# Nanobody mutations against the Hpt domain-containing protein of Shewanella indica

Target, the Hpt domain-containing protein (possibly a single domain of it): MREQLLHELLNANEADLISLKSALKDGDEDKTKSIAHKIKGAAKIISATSIVKHCEQLEQAETLEEASVYLVTLSNSLEHLAGDIRSYLSSKKKEQMDFAI

Starting nanobody, numbered sequentially rather than by an antibody scheme: QVQLVESGGGLVQAGGSLRLSCAASGSTVTPSLMGWYRQAPGKQREVVATSVLGLGERYADSVKGRFTISRDNDKNTVDLQMNNLKPEDTADYYCRAMDLDPDSKLLDYWGQGTQVTVSS

Here is the predicted structure of the unmutated complex.
């Protein structure tokens, strides 16, 4: 159950980050903010407070340049979170294998 | 404190080329955004080109295919190669760098500008 949620979060964040970069490249302010809002919601569930803060900054950005700067930081934070999640899931796989009789 | 210093401006005939360079000093941190803006007499400052780490480059429609922005993150420089210059490219050109500080506050730095004049 917990591992399933983390797999879903990894996939969703990866897809959302790709879409976010594309929307920003196209100058689509409304789509950029909508995707940031979605990422923020998921981050609140897992209490990823720095990601929540960066999403809020991106939602409030007044210019494309501001949004771009916030996106760079958000992207780095999401990639770091993905690394932490993958490391956790890998350790749980090893624990399950170690229970073999 | 970051300081931006532009160079490479001057007088050139239409159809010619110039290369602008901007060096960021006073910090070892590579800015998230570096870019070039320009302001012609009596007009508003406008974006020419930007380079954002991990996101790539953007260009104003009026310069696409003629101008190329490039960064050297080891030297903290951003260059603008300007080819096939036109009289309407005449302006003061400004370097810009933007980043977040460790408290996630927006940092926004401008250079003093370099003049480009394209004669017909």
């Amino acid at each position: 159950m917990r591992e399933q949620l983390l797999h879903e979060l990894l996939n969703a964040n990866e897809a959302d980050l790709i879409s976010l970069k594309s929307a920003l490249k196209d100058g689509d302010e409304d789509k950029t903010k909508s995707i940031a809002h979605k990422i923020k919601g998921a981050a609140k569930i897992i209490s990823a407070t720095s990601i929540v803060k960066h999403c809020e900054q991106l939602e409030q950005a007044e210019t494309l340049e501001e949004a771009s700067v916030y996106l760079v930081t958000l992207s780095n934070s999401l990639e770091h979170l993905a690394g932490d999640i993958r490391s956790y899931l890998s350790s749980k796989k090893k624990e399950q294998m170690d229970f073999a009789i | 404190q970051v300081q931006l210093v532009e160079s490479g401006g001057g007088l050139v005939q239409a159809g010619g080329s110039l290369r602008l360079s901007c060096a960021a000093s006073g910090s070892t941190v590579t800015p998230s955004l570096m870019g070039w803006y320009r302001q012609a007499p009596g007009k508003q400052r406008e974006v020419v080109a930007t380079s954002v780490l991990g996101l790539g480059e953007r260009y104003a429609d009026s310069v696409k295919g003629r101008f190329t922005i490039s960064r050297d993150n080891d030297k903290n420089t951003v260059d603008l190669q300007m080819n096939n210059l036109k009289p309407e490219d005449t302006a003061d050109y400004y370097c810009r760098a933007m980043d977040l500080d460790p408290d996630s506050k927006l940092l926004d730095y401008w250079g003093q500008g370099t003049q480009v004049t394209v004669s017909s």

All structures and binding changes here are computed predictions, not experimental observations.

## p.Leu55Ser

What happens when serine replaces this CDR2 leucine?

Prediction: The mutant underperforms in silico, so the starting nanobody remains the working design. Leu55 packs against target Lys21, Ser68 and Leu71, whereas the small, polar serine only grazes that area. Neighbouring binder residues gain contacts, but CDR3 loses hydrogen bonds to target Lys53 and His54. The likely cost is lost nonpolar packing.

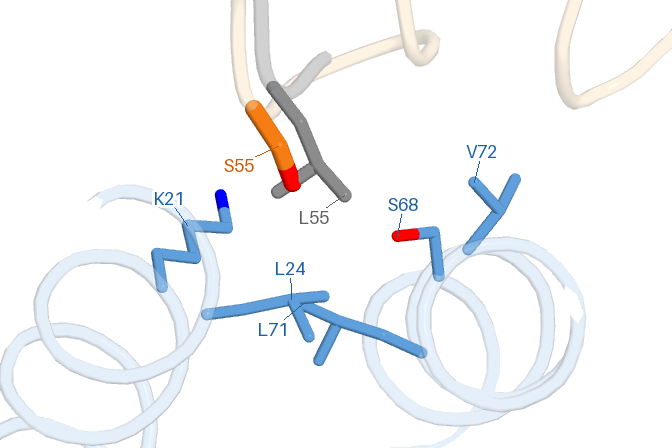
Position 55 in p.Leu55Ser, old side chain gray and new orange, with target Lys21, Leu24, Ser68, Leu71 and Val72 in blue. These views use one predicted model apiece and draw its polar contacts as dashes; only those that persist from model to model count as bonds in the text.

## p.Ser104Asn

How does asparagine fare at this CDR3 position?

Prediction: It comes out about level and is not kept. Asn104 retains serine's backbone hydrogen bond to target Gln57 but loses the bond to His54, while binder Asp103 loses its bond to target Lys53. These lost bonds appear to contribute little.

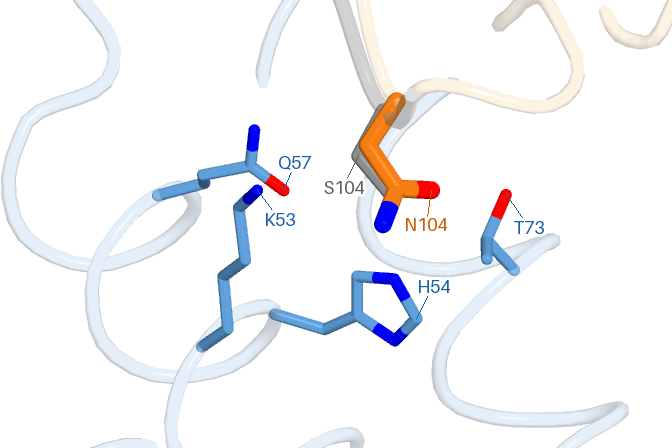
p.Ser104Asn beside target Lys53, His54, Gln57 and Thr73.

## p.Leu53Ile

Does exchanging this CDR2 leucine for its isomer matter?

Prediction: The two tie in silico, and leucine stays. Either side chain merely brushes target Val72, so moving the branch point probably has little to affect.

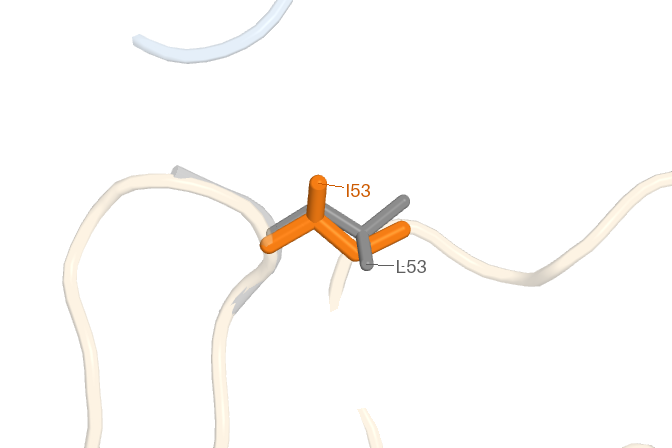
p.Leu53Ile, with no target residue near enough to draw.

## p.Val29Thr, p.Leu55Phe, p.Asp99Thr and p.Lys105Arg

What follows from changing all three CDRs together?

Prediction: This mutant comes out ahead and becomes the working design, carrying all four mutations forward. Phe55 gives up leucine's contact with target Ser68 but spreads across Leu20, Lys21, Leu24, Leu71, Val72 and Ser75, a largely nonpolar patch suited to an aromatic ring. Binder positions 29 and 105 make no lasting contact, and 99 still only skims target Val69.

Elsewhere, binder Val52 reaches target Leu24 and binder Arg96 forms a salt bridge with target Glu65, while the bonds to target Lys53 and His54 disappear. The new packing and charge pairing could both help, but no single mutation can take the credit.

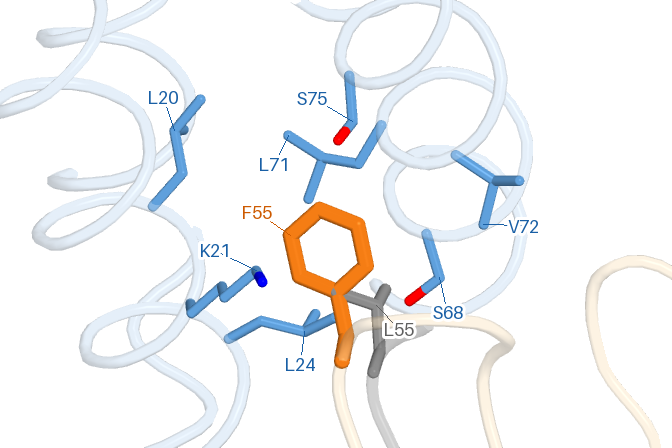
p.Leu55Phe among target Leu20, Lys21, Leu24, Ser68, Leu71, Val72 and Ser75.

## p.Leu100Met

What does a more flexible side chain do here in CDR3?

Prediction: Modelled binding is essentially unchanged, and Leu100 stays. Methionine keeps the packing against target Val69 and Tyr70 but lets go of Thr73, while binder Ser104 gains a hydrogen bond to target Lys53. One nonpolar side chain seems able to stand in for another.

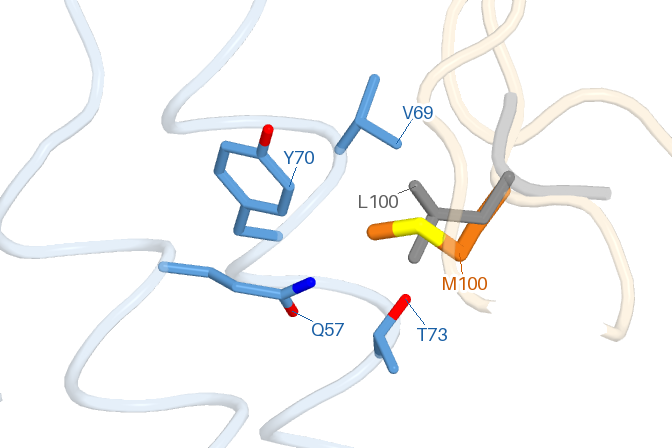
p.Leu100Met with target Gln57, Val69, Tyr70 and Thr73.

## p.Ser32Gly, p.Gly54Tyr, p.Met98Gln and p.Leu106Thr

How do two glycine exchanges and two polar CDR3 replacements fare together?

Prediction: The mutant falls far behind and is discarded. It has no reliable modelled placement, so its contacts are unknown. In the working design, Ser32 rests on target Val69 and Val72, Gly54 lies near target Lys21, and Met98 and Leu106 both cover target Glu66 and Val69. Stripping nonpolar cover from that valine may hurt, though the other mutations could too.

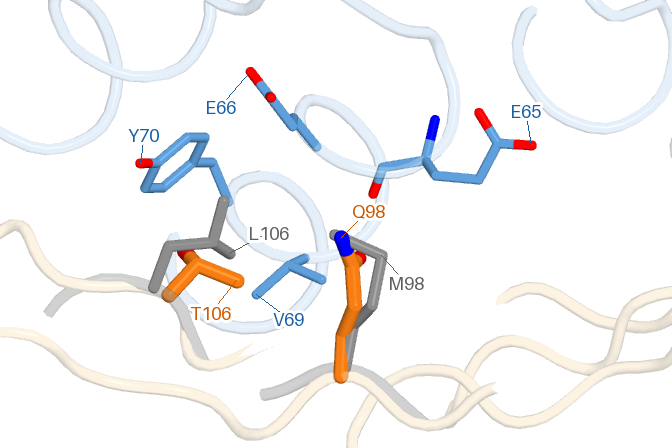
p.Met98Gln and p.Leu106Thr, superimposed on the working design's pose, with target Glu65, Glu66, Val69 and Tyr70.

## p.Phe55Leu, p.Arg96Asn, p.Leu100Phe and p.Leu106Ala

What if leucine returns to position 55 alongside three CDR3 mutations?

Prediction: The combination underperforms badly in silico and is dropped. Its position on the target is too uncertain to read contacts from. Asparagine lacks the charge that pairs Arg96 with target Glu65, and alanine is much shorter than the Leu106 covering target Glu66 and Val69. Either could matter, as could shrinking Phe55 or enlarging Leu100.

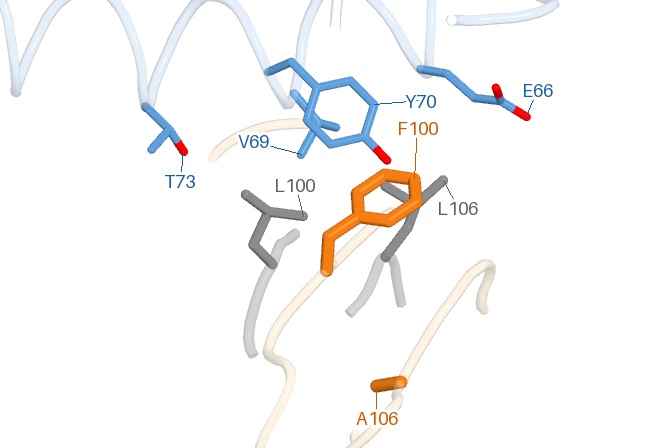
p.Leu100Phe and p.Leu106Ala, superimposed on the working design's pose, with target Glu66, Val69, Tyr70 and Thr73.

## p.Thr30Ile, p.Ser32Tyr, p.Phe55Leu and p.Thr99Asp

How do two CDR1 mutations combine with two reversions to the starting sequence?

Prediction: They come out well behind, and none is kept. Leu55 returns to its narrower footprint on target Lys21, Ser68 and Leu71. Tyr32 adds target Thr73 to serine's contacts, while positions 30 and 99 remain peripheral. Binder Val52, Arg58 and Arg96 lose packing against target Leu24, Leu64 and Glu65, respectively. This general loosening may contribute, but its source is not isolated.

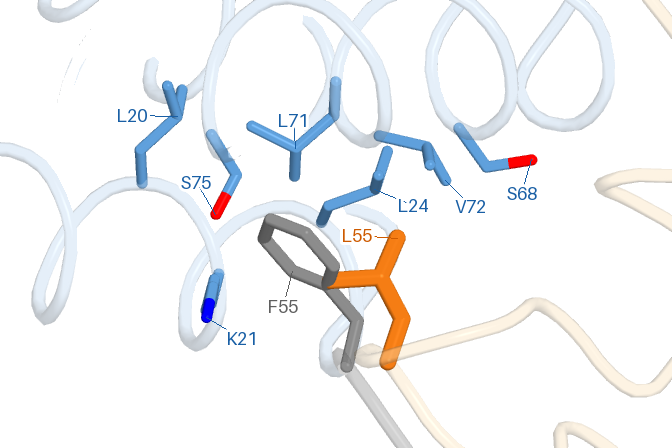
p.Phe55Leu with target Leu20, Lys21, Leu24, Ser68, Leu71, Val72 and Ser75.

## p.Ser32Phe, p.Leu33Phe, p.Thr99Asn and p.Leu100Val

What comes of two CDR1 phenylalanines paired with these CDR3 mutations?

Prediction: The mutant draws level in silico, leaving the working design in place. Phe32 extends serine's packing to target Thr73, Phe33 stays on target Glu65, and Asn99 remains marginal. The shorter Val100 loses target Val69 but holds Tyr70 and Thr73.

CDR3 gains backbone hydrogen bonds to target Tyr70. However, binder Tyr37 loses its bond to target Glu65, binder Arg58 and Arg96 lose packing, and binder Asp108 approaches the similarly negative target Glu66. Gains and losses plausibly cancel.

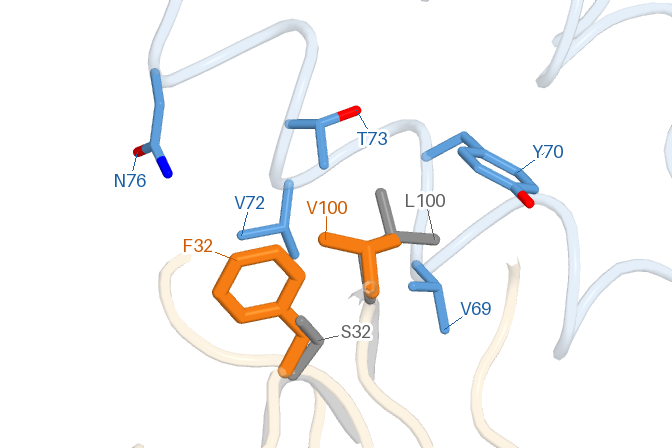
p.Ser32Phe and p.Leu100Val with target Val69, Tyr70, Val72, Thr73 and Asn76.

## p.Phe55Val

What happens when valine replaces the CDR2 ring?

Prediction: Valine outperforms phenylalanine in silico, and this mutant becomes the working design. Val55 packs only against target Lys21 and Leu24, giving up the rest of the ring's footprint, and binder Val52 also loses target Leu24. The contacts do not explain the gain. A compact nonpolar group may simply fit more comfortably, and a larger footprint is evidently no guarantee of better predicted binding.

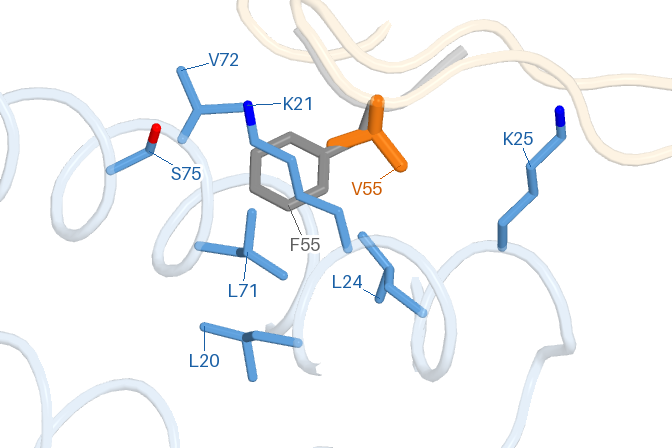
p.Phe55Val with target Leu20, Lys21, Leu24, Lys25, Leu71, Val72 and Ser75.

## p.Ser32Trp, p.Val52Met, p.Thr99Leu and p.Leu106Arg

How does the binder respond to larger side chains in every CDR?

Prediction: It underperforms by a wide margin in silico, and the mutant is set aside. The nanobody adopts a different pose. Position 32 leaves target Val69 and Val72, with tryptophan instead meeting Leu24, Lys25 and Ser68. Position 52 shifts from target Ser68 to Leu64, while Leu99 and Arg106 make no sustained contact. Added bulk, or a charge replacing Leu106 over target Val69, may disfavor the original arrangement.

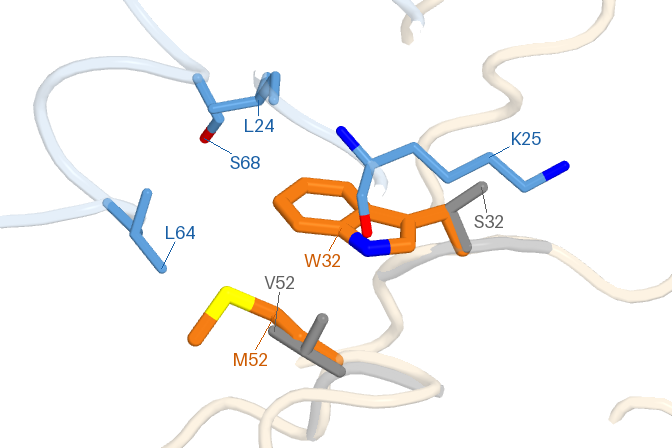
p.Ser32Trp and p.Val52Met, with the earlier binder overlaid on the new pose, beside target Leu24, Lys25, Leu64 and Ser68.

## p.Gly54Lys, p.Arg96Gln, p.Thr99Met and p.Leu100Asp

What is the effect of rearranging charges across CDR2 and CDR3?

Prediction: The mutant comes out behind and is not adopted. Lys54 keeps glycine's backbone bond to target Lys21, adding a hydrogen bond to Asn76 and a salt bridge with Glu79. Gln96, however, loses arginine's salt bridge to target Glu65. Asp100 hydrogen-bonds to target Thr73 and stays against Tyr70 but abandons Val69, which Met99 only grazes. Binder Leu106 gains target Tyr70. The new contacts apparently fail to repay the losses at target Glu65 and Val69.

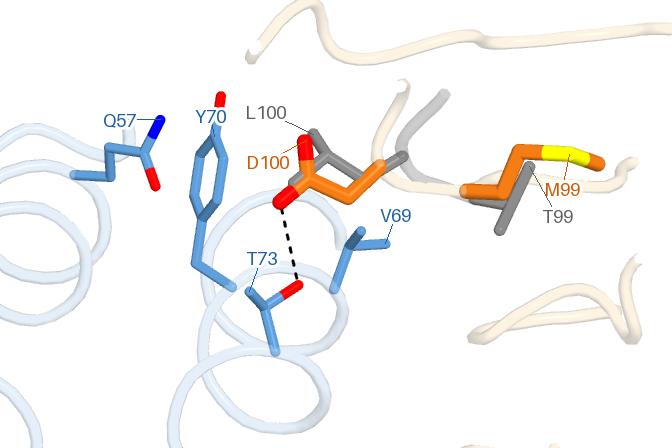
p.Leu100Asp and p.Thr99Met with target Gln57, Val69, Tyr70 and Thr73.

## p.Ser32Asn, p.Gly54Asp, p.Ser104Thr and p.Leu106Ser

How does this set of polar replacements fare?

Prediction: It lands far behind, so the working design stands. Asn32 and Ser106 both lose their predecessors' packing on target Val69, Asp54 loses the backbone bond to target Lys21, and Thr104 remains peripheral. Binder Val55 and Arg58 also lose packing, and binder Arg96 loses its salt bridge. Uncovering the nonpolar target Val69 is one plausible cause among several.

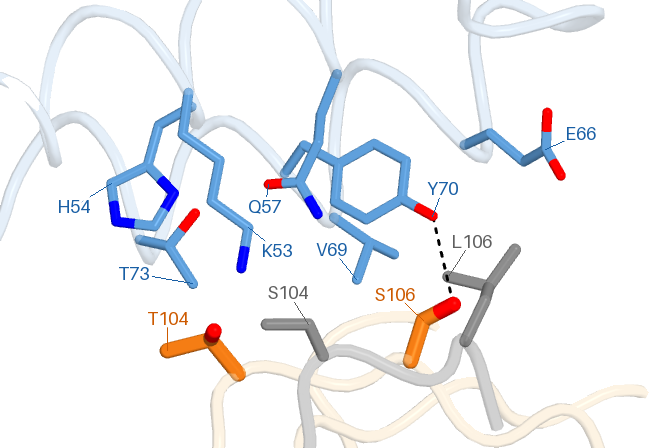
p.Leu106Ser and p.Ser104Thr with target Lys53, His54, Gln57, Glu66, Val69, Tyr70 and Thr73.

## p.Arg96Lys

What happens when one positive side chain replaces another in CDR3?

Prediction: Lysine underperforms in silico, so arginine is retained. Arg96 packs against target Glu65 and forms a salt bridge with it, whereas Lys96 has no stable contact. Charge alone seems insufficient: arginine's longer reach and broad guanidinium group probably suit this carboxylate better.

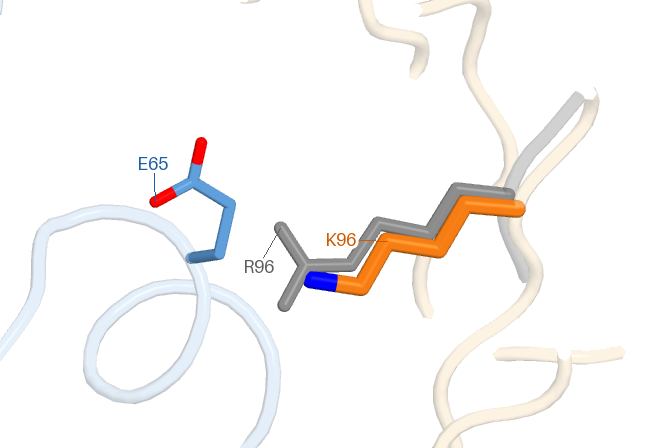
p.Arg96Lys beside target Glu65.

## p.Val55Gln

What does a longer, polar side chain do at this CDR2 position?

Prediction: Glutamine comes out far behind valine and is rejected. It trades packing on target Lys21 and Leu24 for contact with Leu71 and a hydrogen bond to the Ser68 backbone. Binder Ser104 also gains a backbone bond to target Gln57. Together with the serine mutant, this suggests that the patch prefers nonpolar side chains, even when a polar one finds a partner.

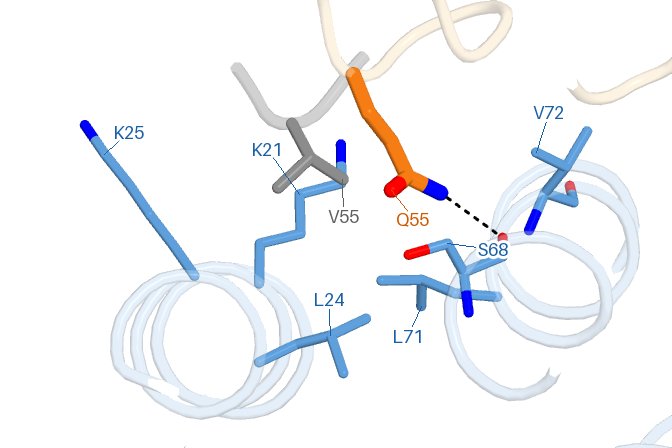
p.Val55Gln with target Lys21, Leu24, Lys25, Ser68, Leu71 and Val72.

## p.Leu33Tyr, p.Leu100Ser, p.Ser104Leu and p.Leu106Phe

What results from adding two aromatics and swapping leucine and serine within CDR3?

Prediction: The mutant underperforms in silico and is not carried forward. Tyr33 keeps leucine's contact with target Glu65, and Leu104 finds no steady partner. Ser100 loses leucine's packing on target Val69, Tyr70 and Thr73, while Phe106 holds target Glu66 but loses Val69. Binder Arg96 also loses its salt bridge. The deficit again coincides with weakened contact at target Val69 and Glu65, though the mutations cannot be separated.

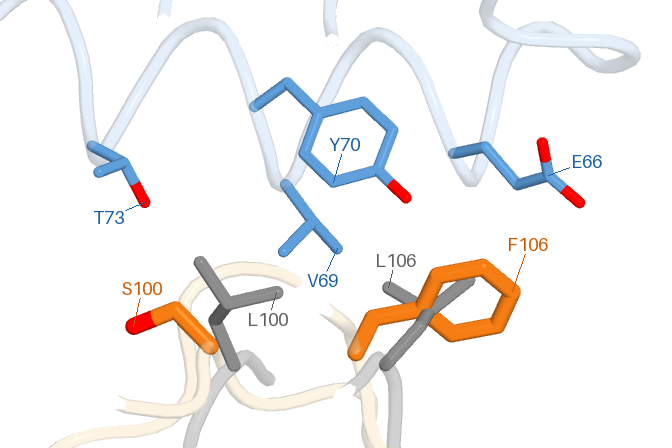
p.Leu106Phe and p.Leu100Ser with target Glu66, Val69, Tyr70 and Thr73.

## The resulting design

The best design carries p.Val29Thr, p.Leu55Val, p.Asp99Thr and p.Lys105Arg. It outperforms the starting nanobody in silico, and its interface is modelled with confidence.

Its sequence: QVQLVESGGGLVQAGGSLRLSCAASGSTTTPSLMGWYRQAPGKQREVVATSVLGVGERYADSVKGRFTISRDNDKNTVDLQMNNLKPEDTADYYCRAMTLDPDSRLLDYWGQGTQVTVSS

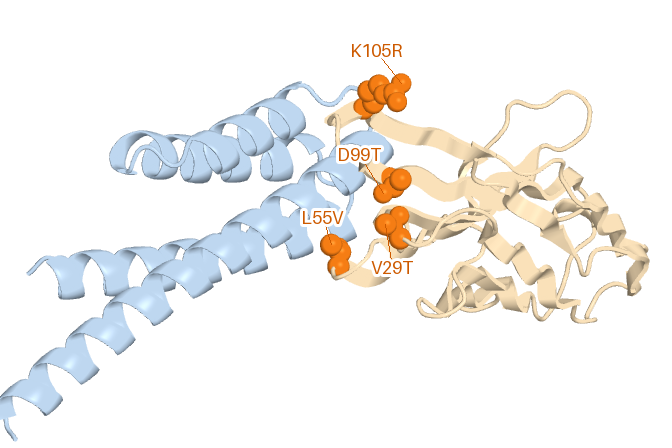
The whole complex, with the target pale blue, the binder pale orange and side chains that differ from the start as orange spheres.

## What the predictions favor

Single mutations give the clearest guidance. The predictions favor a compact nonpolar residue at binder position 55, against target Lys21 and Leu24: valine does best, while serine and glutamine do poorly. At binder position 96 they favor arginine over lysine for pairing with target Glu65, which binder Leu33 and framework Tyr37 also contact.

Combined mutations suggest keeping nonpolar cover over the helical surface around target Val69, supplied by binder Met98, Leu100 and Leu106 with Ser32 alongside. Position 100 tolerates methionine. Every mutant that replaces Leu106 falls behind, although each carries other mutations too. In CDR2, Val52 rests on target Ser68, while Gly54 and Arg58 hydrogen-bond to target Lys21 and Lys25, respectively.

The predictions disfavor polar replacements at the nonpolar contacts and loss of the Glu65 salt bridge. They offer little reward for bulk alone or for preserving the peripheral hydrogen bonds to target Lys53 and His54.